Engineer: Here is a 93-residue minibinder against the bacterial protein Aec69.

Target: MPSVSRLVKGLPVIAGLMLCHLSSAYADEQRYISIRNTDTVWVPGNVCVYQFRLDNGGSGEGFGPLTLSLRLKDKSGNTLAMGNMEVAPFGDSDAPRSQEAFLEHECVENVSAVEIMKATEERNGHQVRLPLSVFDPQYYQPLSVSVAGKKAS

Starting design: NLFEEQFEELRGRSPPNRLLFLVWFGLREVFRMEKAGEDPRDIRAAVLYFMDFADRFVAENPDLDENSQGYYELFMEDLRYLLRKAERAIAAQ

How does it sit?

Analyst: Two helices do most of the touching. On helix 2, binder W24 lies against target V43, V49, F102 and E104, while binder R28 and K35 pair with target E104 and E86. Helix 4 runs from target T38 to the D94–P96 loop, and helix 1 meets target W42 and P44. All structures here are predicted, and the binding verdicts are computed from them, not measured.

Engineer: The first step is binder mutation N17->S. The asparagine only grazes target T40, V41 and W42. What happens?

Analyst: Predicted binding is about the same. Serine makes no lasting contact, so the asparagine's light touch probably adds little. The starting design remains the current lead.

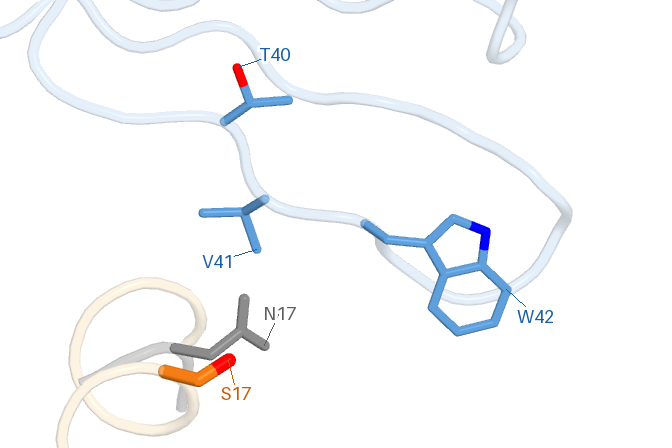
N17->S beside target T40, V41 and W42, with the old side chain gray, the new one orange and target residues blue. Throughout, dashed lines are the polar contacts of just the one model drawn; a bond that most other predictions lack is treated as absent in the text.

Engineer: What about R28->H + E77->W? R28 has the salt bridge to target E104, and E77, on helix 4, brushes target P96.

Analyst: The calculation strongly disfavors the pair, and it is dropped. The binder cannot be placed reliably, so its new contacts are unknown. Losing the bridge or adding a bulky ring could each be responsible.

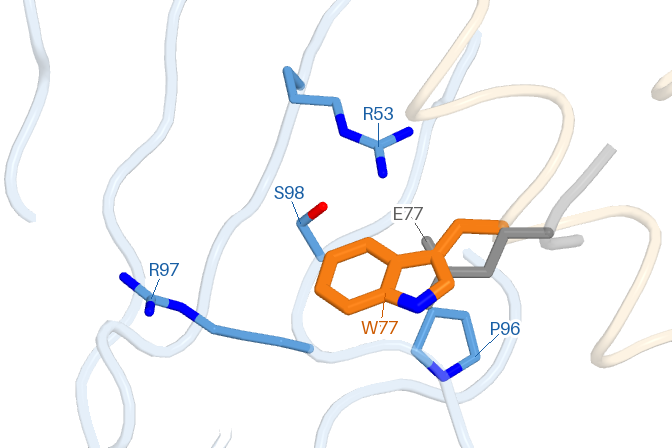
E77->W with target R53, P96, R97 and S98.

Engineer: And E9->Q, where the helix 1 glutamate rests against target P44?

Analyst: The prediction hardly moves, and the lead stays. Glutamine rests on the same proline, suggesting that this contact needs no charge.

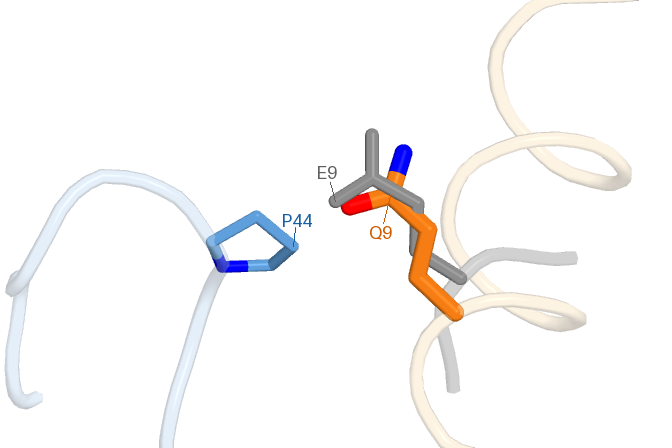
E9->Q beside target P44.

Engineer: Next is Y81->R + R88->D on helix 4. Y81 covers target D94, A95 and P96, and R88 forms a salt bridge with D94.

Analyst: That is a poorer predicted binder and is not kept. No dependable bound arrangement emerges. Aspartate might repel target D94, and arginine might cover the loop less well than a ring, but the effects cannot be separated.

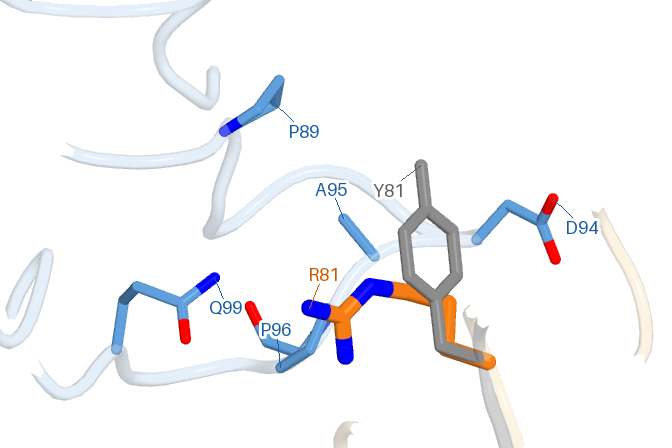
Y81->R, laid onto the earlier design's pose, with target P89, D94, A95, P96 and Q99.

Engineer: How about E29->T + N67->H, on helices 2 and 4? Neither original residue keeps in contact with the target.

Analyst: The calculation favors this pair, which becomes the current lead. H67 hydrogen-bonds to target D39, T29 stays uninvolved, and binder R84 loses its hydrogen bond to the target D94 backbone. Histidine reaching the carboxylate is a plausible cause, though neither mutation appears alone.

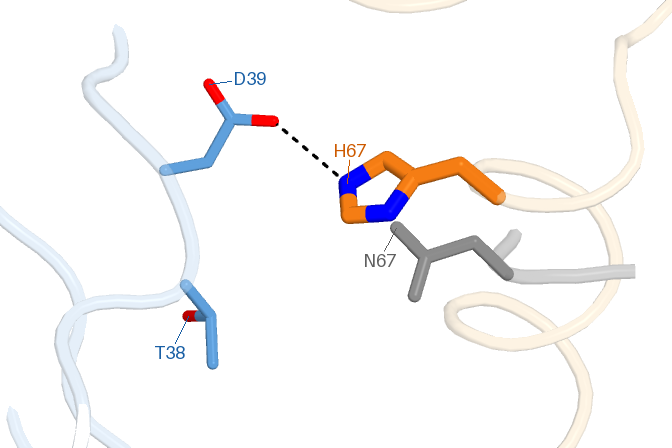
N67->H with target T38 and D39.

Engineer: From there, Q6->M + R88->H? Q6, on helix 1, leans on target P44, and R88 pairs with target D94.

Analyst: It comes out level in the calculation, so neither is retained. M6 still meets the proline, H88 disengages, and binder R84 regains its bond to the target D94 backbone. The R88 bridge may be dispensable, or its loss may be offset.

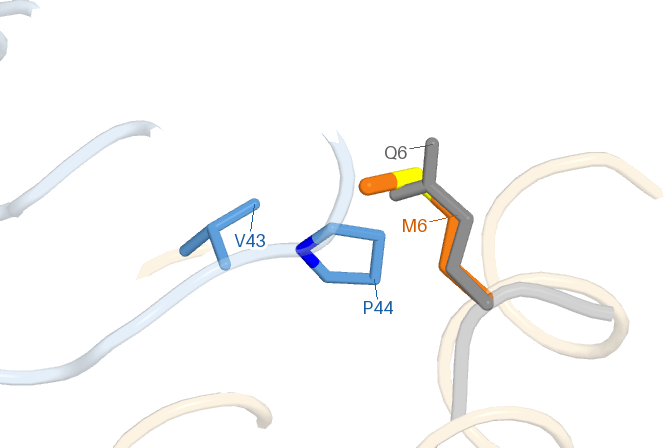
Q6->M near target V43 and P44.

Engineer: Back on helix 2, N17->H replaces the asparagine that skims target T40, V41 and W42. How does it fare?

Analyst: It is a better predicted binder and takes over as the current lead. H17 lies against target V41 and W42 and hydrogen-bonds to the W42 backbone. Its ring offers both a flat surface and polar nitrogens, which probably lets it engage this strand as neither asparagine nor serine does.

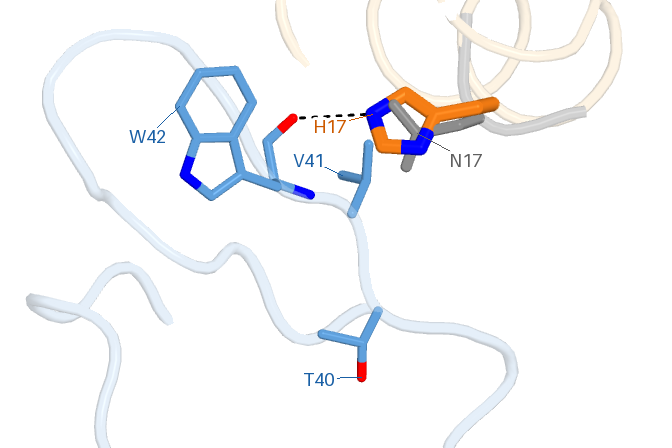
N17->H with target T40, V41 and W42.

Engineer: Now Y71->K on helix 4. The tyrosine sits against target T38 and hydrogen-bonds to it, backbone included.

Analyst: This is predicted to stabilize the complex greatly, and it joins the lead. K71 hydrogen-bonds to target T38 and Q51 and forms salt bridges with target D39 and E100. A flexible, positive side chain likely suits this acidic patch much better than a neutral ring. Binder H67 also recovers its bond to D39, absent in the previous lead, although binder D78 now lies near the like-charged E100.

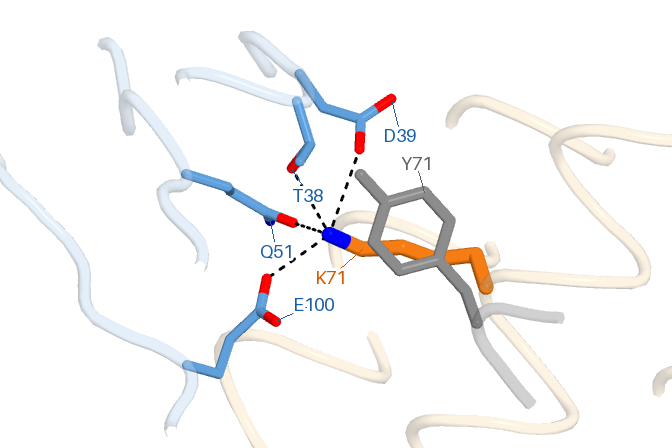
Y71->K among target T38, D39, Q51 and E100.

Engineer: What does E9->I do to the glutamate's contact with target P44?

Analyst: Computed binding is essentially unchanged, so E9 stays. Isoleucine touches the proline too, and a greasier side chain apparently earns nothing here.

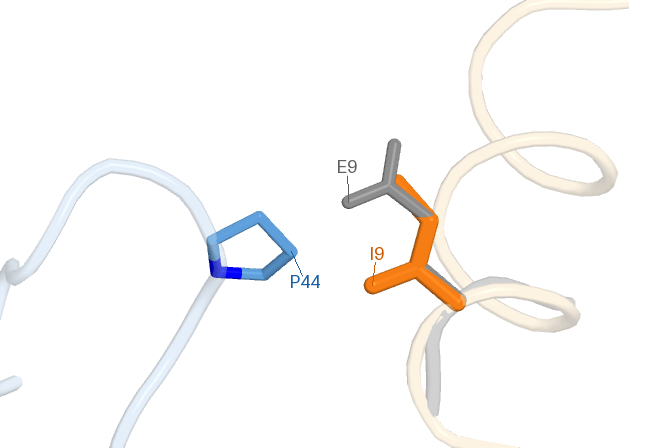
E9->I next to target P44.

Engineer: And E9->D, shortening that same neighbor of target P44?

Analyst: The calculation has no real preference, and the lead holds. Aspartate loses the proline contact, while binder H67 gains a hydrogen bond to target Y140. Together with glutamine and isoleucine, this suggests position 9 contributes little.

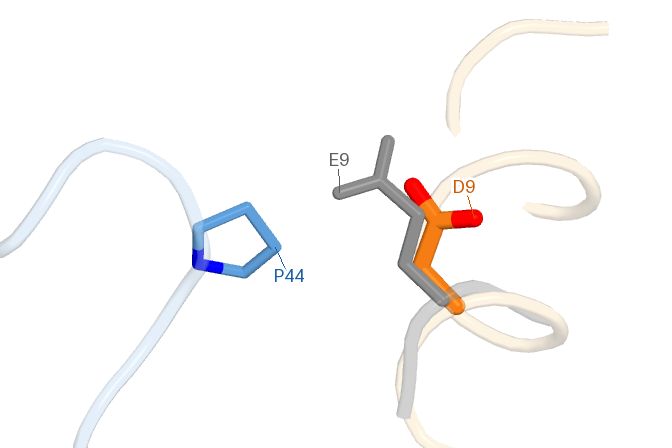
E9->D next to target P44.

Engineer: Consider G26->A + F31->W on helix 2. The glycine has no regular target partner, and F31 touches target A88.

Analyst: Predicted binding is comparable, and the pair is set aside. A26 remains out of contact, while W31 spreads over target P65, A88 and P89. The wider footprint brings no evident gain, and the contacts do not explain why.

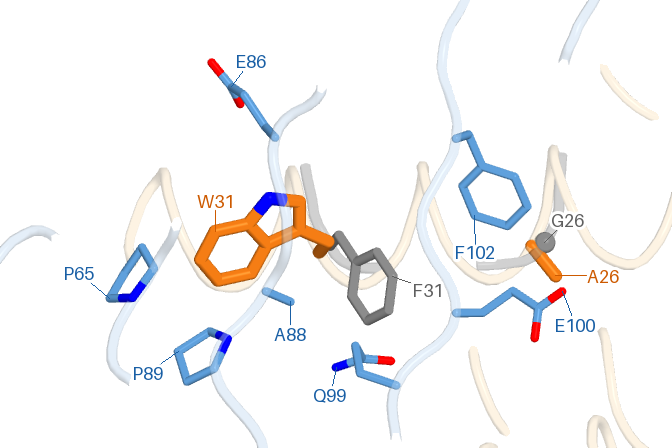
G26->A + F31->W with target P65, E86, A88, P89, Q99, E100 and F102.

Engineer: What about R13->K, in the binder loop that lies against target W42?

Analyst: It is neutral in the calculation, leaving the lead as it is. Lysine also lies against the tryptophan, probably using its hydrocarbon stem much as arginine does.

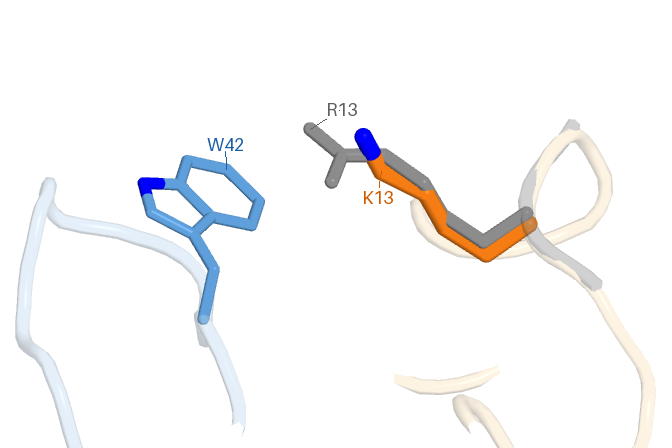
R13->K beside target W42.

Engineer: Then K71->R? The lysine bridges target D39 and E100 and hydrogen-bonds to target T38 and Q51.

Analyst: The two are about equal as predicted binders, so lysine stays. Arginine keeps both salt bridges and the Q51 bond but loses the one to T38, and binder L20 settles against Q51. This supports positive charge as the feature that matters.

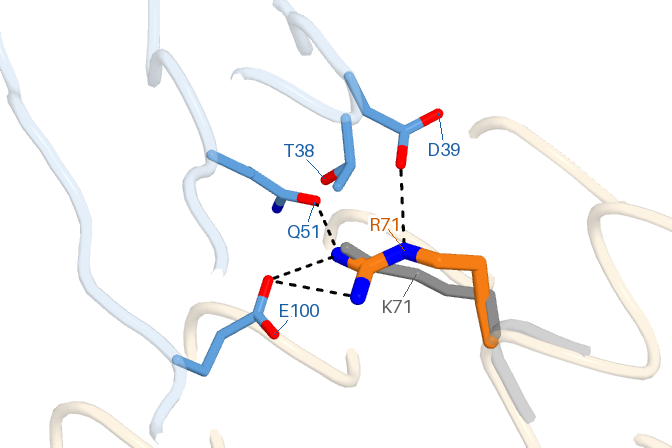
K71->R among target T38, D39, Q51 and E100.

Engineer: The next step is L74->S on helix 4. In the current lead, the leucine only just reaches target R53.

Analyst: Expected binding is much the same, and serine is not adopted. It also grazes R53, while binder E9 slips away from target P44. The leucine's bulk seems to do little for the interface.

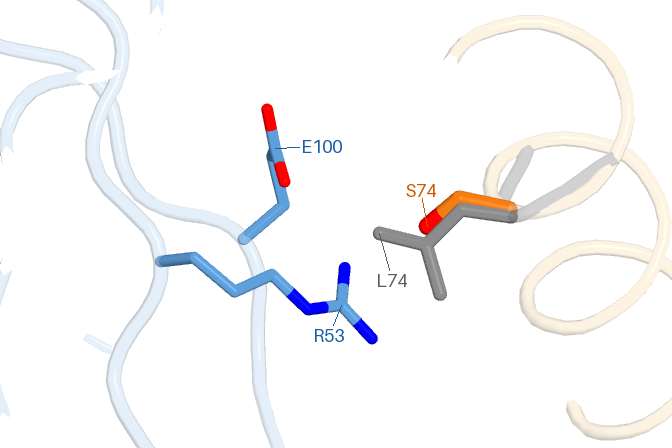
L74->S with target R53 and E100.

Engineer: And Y81->F? The tyrosine now rests on target A95 and P96.

Analyst: The calculation finds little difference, so Y81 remains. Phenylalanine covers target D94, A95 and P96, implying that the ring can make this contact without its hydroxyl.

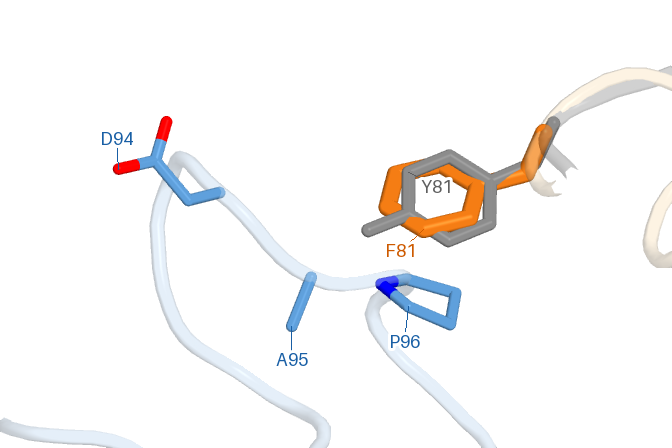
Y81->F with target D94, A95 and P96.

Engineer: How does W24->V + R88->Y do? W24 contacts target V43, V49, F102 and E104, with a hydrogen bond to E104. R88 now just brushes target D94.

Analyst: It is predicted to destabilize the complex severely and is rejected. V24 touches target V49, Q51 and F102 but misses V43 and E104, and Y88 finds no stable partner. Binder L20 and K71 also lose their hydrogen bonds to target Q51. Small, nonpolar valine cannot replace the indole's surface or its hydrogen bond, which makes it the likelier cause, though it is not isolated.

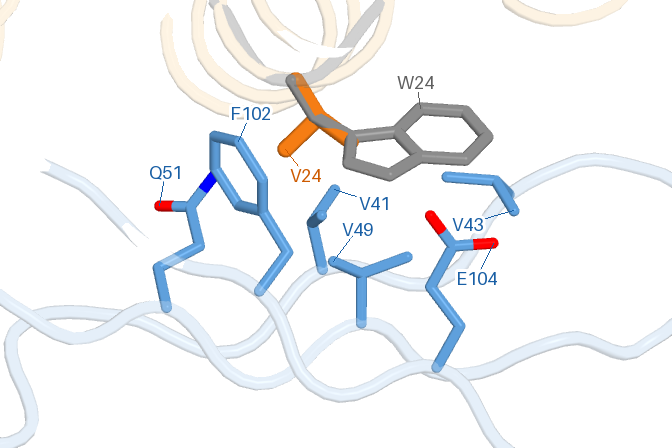
W24->V with target V41, V43, V49, Q51, F102 and E104.

Engineer: What of R13->K + L27->Q? R13 lies against target W42, and L27, on helix 2, against target E100 and F102.

Analyst: Modelled binding stays about where it is, as does the lead. K13 now only grazes W42, and Q27 keeps both of leucine's partners. Binder F31 gains contact with target E86, and binder R32 forms a salt bridge with target E104. Small gains and losses may cancel.

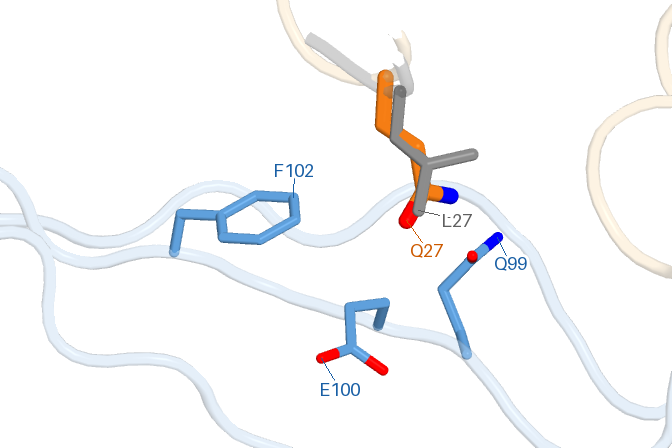
L27->Q with target Q99, E100 and F102.

Engineer: And R13->M, removing the charge from that contact with target W42?

Analyst: It is neither favored nor disfavored by the calculation, so arginine stays. Methionine keeps the contact, which fits the idea that the tryptophan needs no positive partner here.

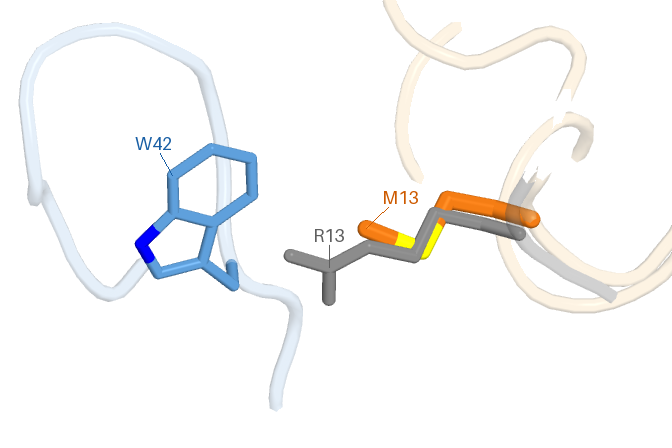
R13->M beside target W42.

Engineer: Which design comes out best overall?

Analyst: The one carrying N17->H + E29->T + N67->H + Y71->K. It is a far better predicted binder than the start, with a confidently modelled interface.

Final design: NLFEEQFEELRGRSPPHRLLFLVWFGLRTVFRMEKAGEDPRDIRAAVLYFMDFADRFVAENPDLDEHSQGKYELFMEDLRYLLRKAERAIAAQ

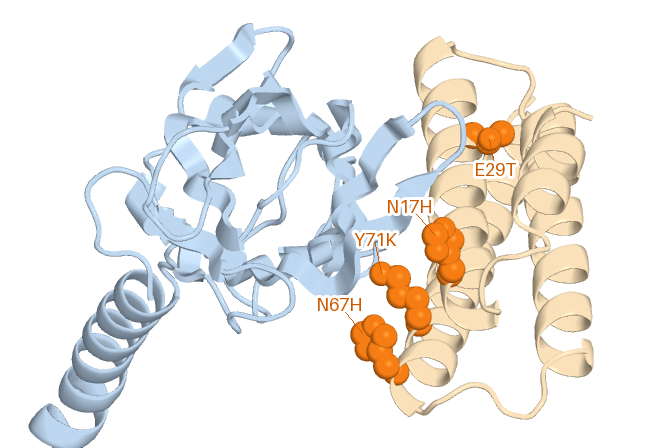
The whole final complex, with the target pale blue, the binder pale orange and side chains that differ from the start as orange spheres.

Engineer: So what does this target want from a binder?

Analyst: The predictions most clearly favor a positive side chain, lysine or arginine, at binder position 71, between target D39 and E100. They also favor histidine at 17, lying along target V41 and W42 and bonding to the backbone. Histidine at 67 can reach target D39, though its benefit is seen only together with binder T29.

The favored designs keep a large aromatic, W24, over target V43, V49 and F102, with binder R28 paired to target E104. They also keep a ring at 81, tyrosine or phenylalanine, against target A95 and P96. Binder positions 6, 9, 13, 27, 31 and 74 tolerate the substitutions seen here, with no predicted reward for extra hydrophobic surface.

The calculations argue against shrinking W24, replacing R28 while adding bulk at 77, and trading the ring at 81 for arginine while placing an acid near target D94. Each of those warnings rests on paired mutations, so the blame on any single residue is an inference.